The target is a DUF4258 domain-containing protein from Thermococcaceae.

Target sequence: MLLTRHARERLIKRLAKRRSSERVYRALWDFLDRSKKLMINDEVVIFTDGRKSLVCVKLPCERLPLEEIRTRVRGISEPYECVFPDGKLGKTTVPSKFLEMIPDGIYCFYLNREKRSLYVGSESPLLAVTLRPAKRWERDS

Starting nanobody (VHH), numbered sequentially along the chain: QLQLVESGGGLVQAGGSMRLSCAASRNIELVLMGWHRQAPGKQRELVAKIVEDRTTYADSVKGRFTISRDNTKNTVYLQMNSLKVEDTAVYYCAALDLNDFESYWGQGTQVTVSS

This is the structural model for those sequences.
């Protein structure tokens, strides 16, 4: 899961209490583990624990063999926020090192060089947009 | 409850450029904004979308079109460069409010690319 700046600040304030990417993504994982997933439509997914809801939008991806993904990322020398299939995430200048630990196959690949974001996974990436109090219909569904 | 007003469409020669604007009636910071298009006899298709600083493009327009927004003016833009005849369509501004999940559409603006 990728985060907008707004969603990151909400996660820091409401859940992680710490600003490091590692703490923020750990808090996100713990929240996702206890949450139910609501498929709203083709673009919107919500995760809710009954108290808070994380509103996400789907991003498109290219489905590529892992070998081609490794080729696409070899030129990266600046810090990227990365999400990998095993749920590992963080900033790295060497995403190719983490891709070596992943089984061969075809993955959804999303790369945004302007935002310095990388996603490799089995399904289309989600972008978390905001964390807010749960609405009644979210709790009751 | 959210009104969208498109402007900037018209006739342009192939290889030319055009900029579309979409003025929203309220703040769009946490609204998924986008441009869709519908060519004659075809289904409406996504062209570009933006939420905060995250952008998404259809493959057919990558590298040629740029979506951007100005939250202070509640306005979203579509800069269209290197226009092709196949870009001819009615272009619609669309919004998805992530709080109520209601969709809002503008009335559309015609873009015609002549060879």

All structures and binding effects here are computed predictions, not measurements.

The first step is T56Y in CDR2. The starting nanobody cannot be placed reliably on the target, so Thr56 has no defined partners. Modeling suggests that the binder gains affinity with T56Y, and this variant becomes the baseline. Tyr56 lies against target Leu59, Pro60 and Tyr110, probably because a broad ring can cover this largely nonpolar patch better than a small threonine.

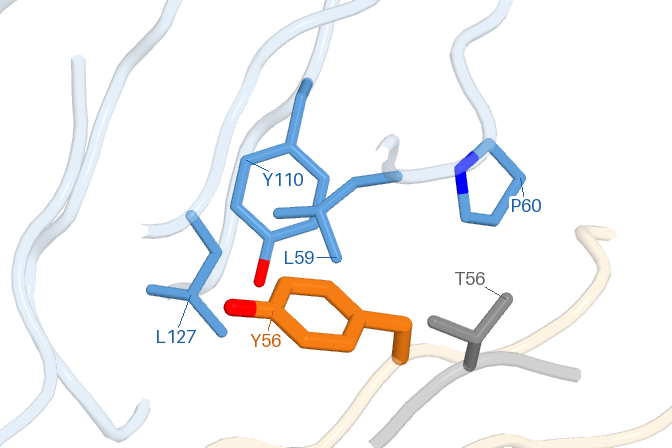
T56Y, with the old side chain in gray, the new one in orange, and target Leu59, Pro60, Tyr110 and Leu127 in blue. Here and below, any dashes link polar atoms that lie close in one sampled model; the discussion ignores those that don't recur across predictions.

L30F+L98Y changes two leucines: Leu30 in CDR1 rests on the target's helical His6, and Leu98 in CDR3 meets its strand residues Val55, Val57 and Val129. Computationally, this variant binds far less favorably than the baseline. No reliable binding mode remains. The rings may be too bulky for sites that accommodate leucine, though the effects of the two mutations cannot be separated.

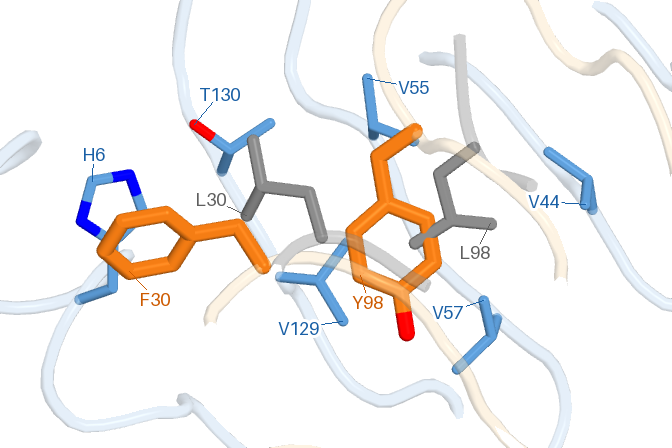
L30F+L98Y, with target His6, Val55, Val57 and Val129.

In Y56F+S103T, Tyr56 starts out against target Leu59, Pro60 and Tyr110, while Ser103 in CDR3 has no consistent partner. Predicted affinity stands above that of the baseline, and both mutations carry forward. Phe56 keeps the same neighbors, Thr103 grazes target Glu43, and the backbone of binder Phe101 gains a hydrogen bond to target Asn41. The tyrosine hydroxyl seems unnecessary for packing, but neither mutation can be credited alone.

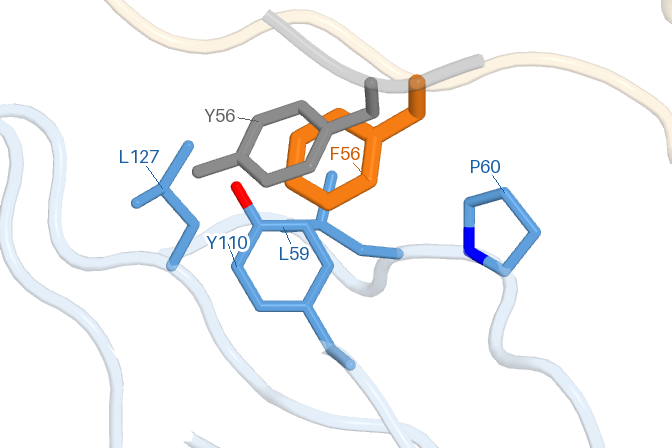
Y56F, with target Leu59, Pro60 and Tyr110.

D53Y replaces a CDR2 aspartate that lies against target Lys115 and forms a salt bridge with it. The mutation is predicted to weaken binding, so Asp53 stays. Tyr53 still touches Lys115 but cannot pair with its charge, a likely reason for the loss. Nearby, binder Glu52 loses its hydrogen bond to target Thr4 and its contact with His6, and binder Val51 trades target Val129 for Leu127.

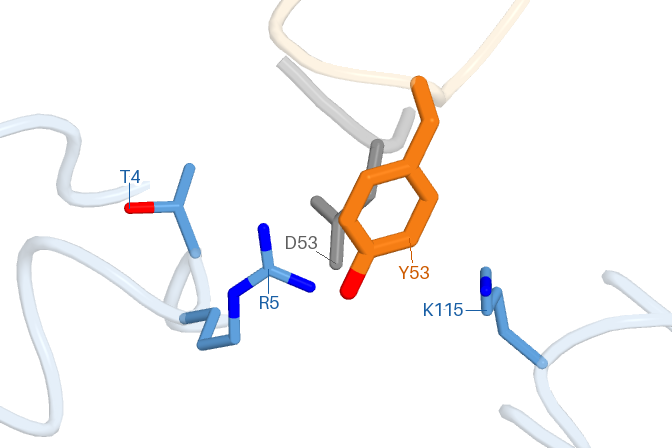
D53Y, with target Thr4, Arg5 and Lys115.

F101W enlarges a CDR3 residue whose ring sits among target Ile40, Val44, Ile46 and Trp137 and whose backbone bonds to Asn41. Modeling suggests a large loss of affinity, and the baseline is unchanged. The nanobody no longer has a well-defined position on the target. This hydrophobic site may have too little room for an indole.

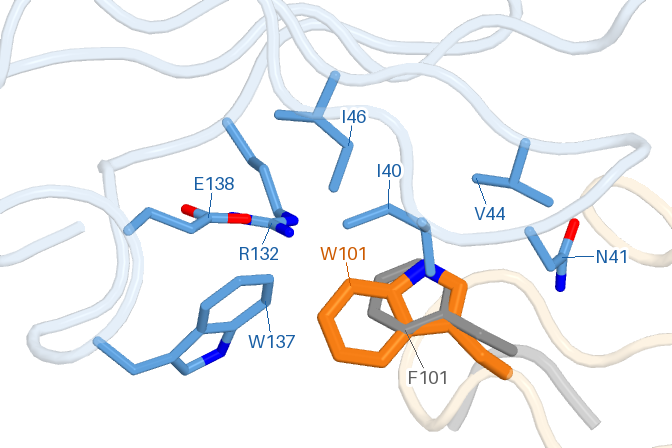
F101W, with target Ile40, Asn41, Val44, Ile46 and Trp137.

L30K puts a charge where Leu30 touches target His6. Computationally, the variant binds less favorably than the baseline and is set aside. Lys30 only brushes His6, and binder Leu98 loses contact with target Val57. A flexible, charged side chain probably covers the histidine ring less well than leucine does.

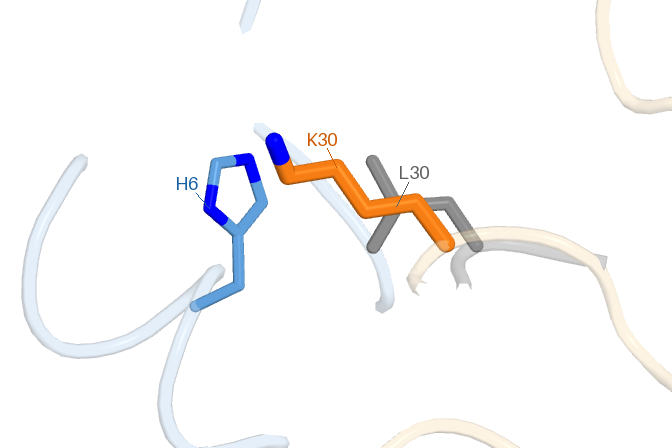
L30K, with target His6.

F101H puts a smaller, polar ring where Phe101 meets target Ile40, Val44, Ile46 and Trp137. Predicted affinity falls below that of the baseline, so Phe101 remains. His101 keeps Ile40, Trp137 and the backbone bond to target Asn41, but no longer reaches Val44 or Ile46, which suggests that it fills the hydrophobic site incompletely. A salt bridge between binder Lys62 and target Glu62 also disappears.

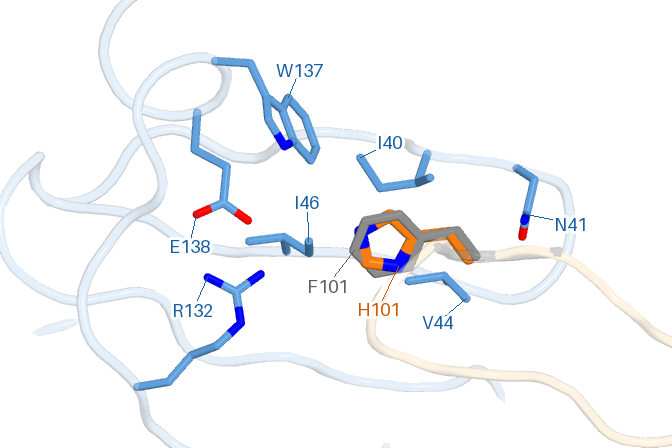
F101H, with target Ile40, Asn41, Val44, Ile46 and Trp137.

V51N changes a CDR2 valine that rests against target Val129. The mutation is predicted to weaken binding sharply and is dropped. Asn51 makes only glancing contact with target Thr4 and Leu127, and the nanobody shifts. Binder Asp53 loses its salt bridge to target Lys115, while binder Arg54 and Leu96 leave target Leu127 and Glu43, respectively. An amide is probably a poor match for the nonpolar spot that valine occupies.

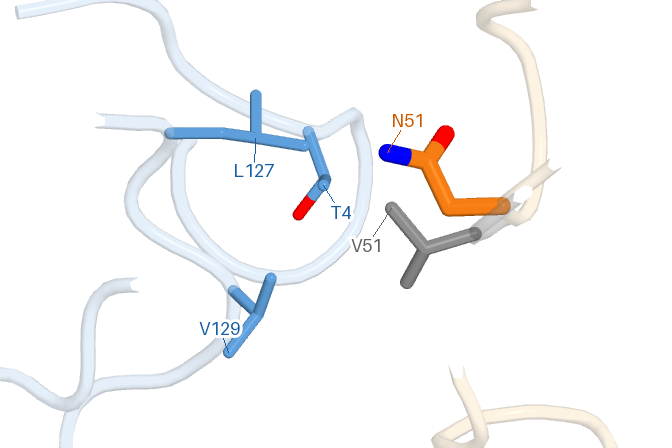
V51N, with target Thr4, Leu127 and Val129.

V51Q places a longer amide at the same contact with target Val129. Modeling suggests that the binder loses much of its affinity, so Val51 stays. The complex is too uncertain for contacts to be assigned. Together, the two amide variants point to a need for a compact, nonpolar side chain here.

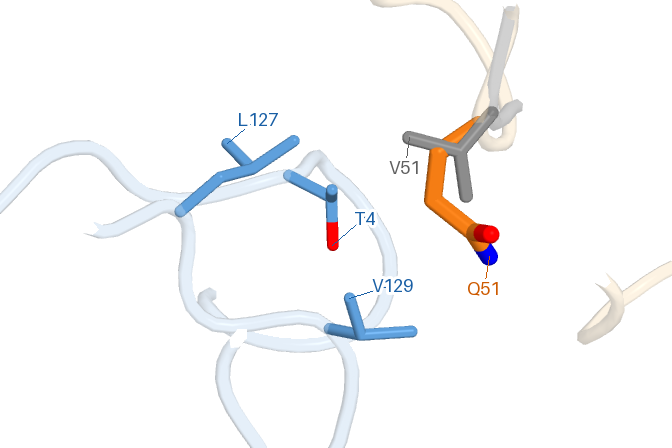
V51Q, with target Thr4, Leu127 and Val129.

L30I swaps the leucine on target His6 for its isomer. Computationally, the variant binds less favorably than the baseline, which keeps Leu30. Ile30 has no lasting target contact, and binder Glu52 loses its hydrogen bond to target Thr4. Target Glu62 also parts from both its salt-bridge partner, binder Lys62, and the like-charged binder Asp59. Since isoleucine is similarly hydrophobic, shape seems to matter for reaching His6.

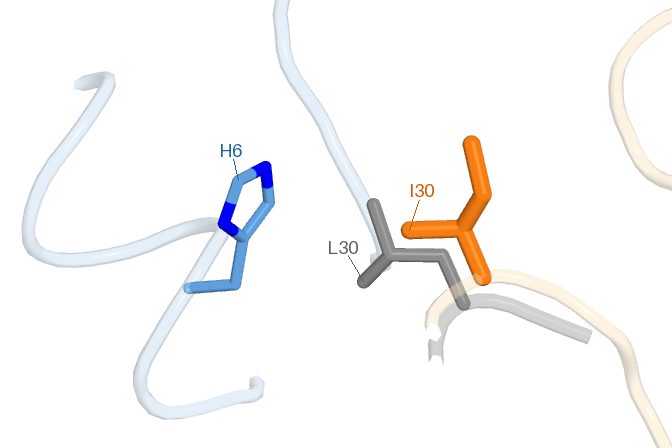
L30I, with target His6.

R54V removes a CDR2 arginine that touches target Leu127 and hydrogen-bonds to the target's Ser117 and Leu3 backbone. Predicted affinity stands far above that of the baseline, and this variant takes its place. Val54 nestles against target Thr4, Lys115 and Leu127. Binder Asp53 now touches target Arg5 and bonds to its backbone, and the backbone of binder Thr55 bonds to target Tyr110, although binder Phe56 loses target Leu59. The short side chain may let the loop seat more closely, outweighing the arginine's lost hydrogen bonds.

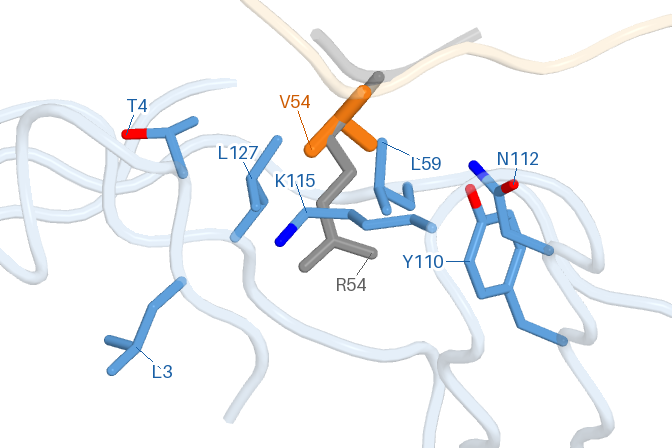
R54V, with target Leu3, Thr4, Tyr110, Lys115 and Leu127.

D53K reverses the charge of Asp53, which now engages both Arg5 and Lys115 of the target. The mutation is predicted to weaken binding and is not kept. Lys53 only skims target Asn112 and Lys115, and target Thr4 loses its hydrogen bond with binder Glu52 and its contact with Val54. The likely cause is a positive charge beside two basic residues, in place of a salt bridge.

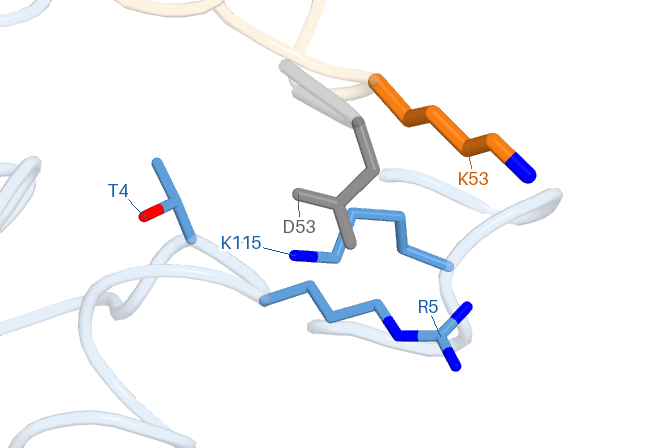
D53K, with target Thr4, Arg5 and Lys115.

T103H alters the CDR3 threonine that lightly touches target Glu43. Modeling suggests that the binder retains about the same affinity, and the baseline keeps Thr103. His103 forms a hydrogen bond to Glu43, while binder Leu32 loses contact with target Val57. These changes may cancel, or the new bond may be worth little in competition with water.

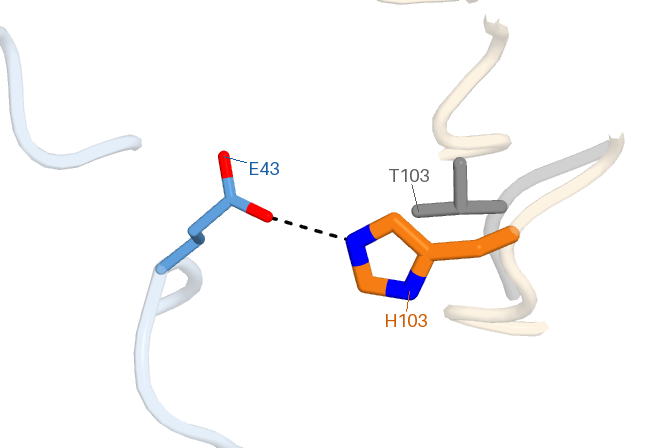
T103H, with target Glu43.

D53S puts a small, neutral residue in place of the aspartate that pairs with target Lys115 and bonds to the Arg5 backbone. Computationally, the variant binds less favorably than the baseline and is dropped. Ser53 touches and hydrogen-bonds to Lys115 but does not engage Arg5. Binder Glu52 loses its bond to target Thr4 and its contact with His6, and binder Val54 also leaves Thr4. A hydroxyl apparently cannot stand in for the carboxylate.

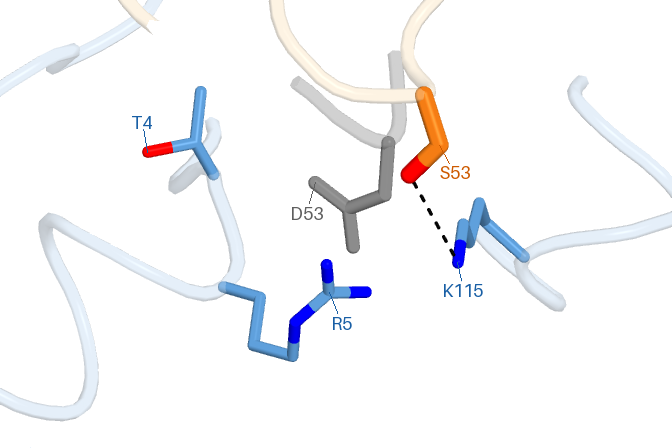
D53S, with target Thr4, Arg5 and Lys115.

D53N+F56W changes both Asp53, held against target Arg5 and Lys115, and Phe56, which lies on target Pro60. Predicted affinity stands below that of the baseline, so neither mutation is kept. Trp56 still meets Pro60. Asn53 touches Lys115 but lacks the salt bridge and the Arg5 contacts, and binder Glu52 loses its bond to target Thr4. The missing charge would fit the other results at position 53, though the tryptophan may contribute.

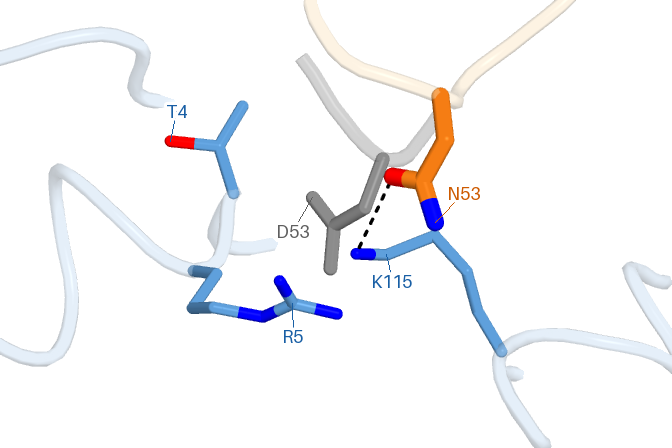
D53N, with target Thr4, Arg5 and Lys115.

The best design of the series is the starting nanobody with R54V+T56F+S103T. It is predicted to bind far better than the start, with a confidently modeled interface.

Its sequence: QLQLVESGGGLVQAGGSMRLSCAASRNIELVLMGWHRQAPGKQRELVAKIVEDVTFYADSVKGRFTISRDNTKNTVYLQMNSLKVEDTAVYYCAALDLNDFETYWGQGTQVTVSS

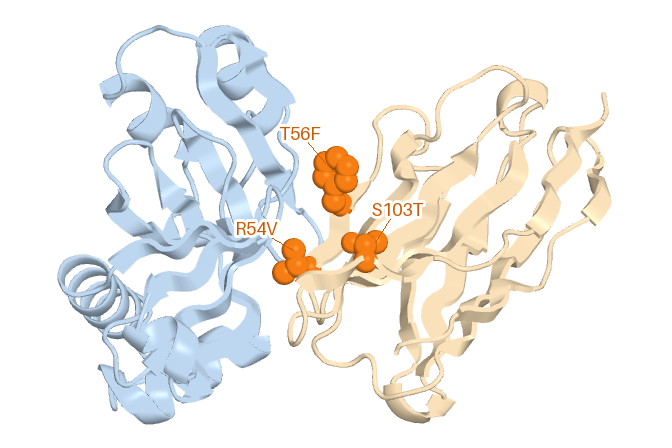
The whole final complex, with the target in pale blue, the binder in pale orange and the side chains of R54V+T56F+S103T as orange spheres.

Against this target, the predictions favor an interface carried by CDR2 and CDR3. In CDR2 they favor compact, nonpolar valines at 51 and 54, facing target Val129 and Leu127, and an aromatic ring at 56 over target Pro60. Two acidic binder residues add polar contacts. Asp53 pairs with target Lys115, and Glu52, which is not varied here, hydrogen-bonds to target Thr4 and the backbone of Arg5 and His6.

In CDR3 they favor phenylalanine at 101, among target Ile40, Val44, Ile46 and Trp137. Binder Leu98 covers target Val55, Val57 and Val129, though it is never tested alone, and position 103 accepts threonine or histidine about equally. In CDR1, leucine at 30 suits target His6 better than lysine or isoleucine. The predictions argue against amides at 51, loss of the negative charge at 53, a long arginine at 54, a larger or more polar ring at 101, and aromatic residues at 30 and 98 together.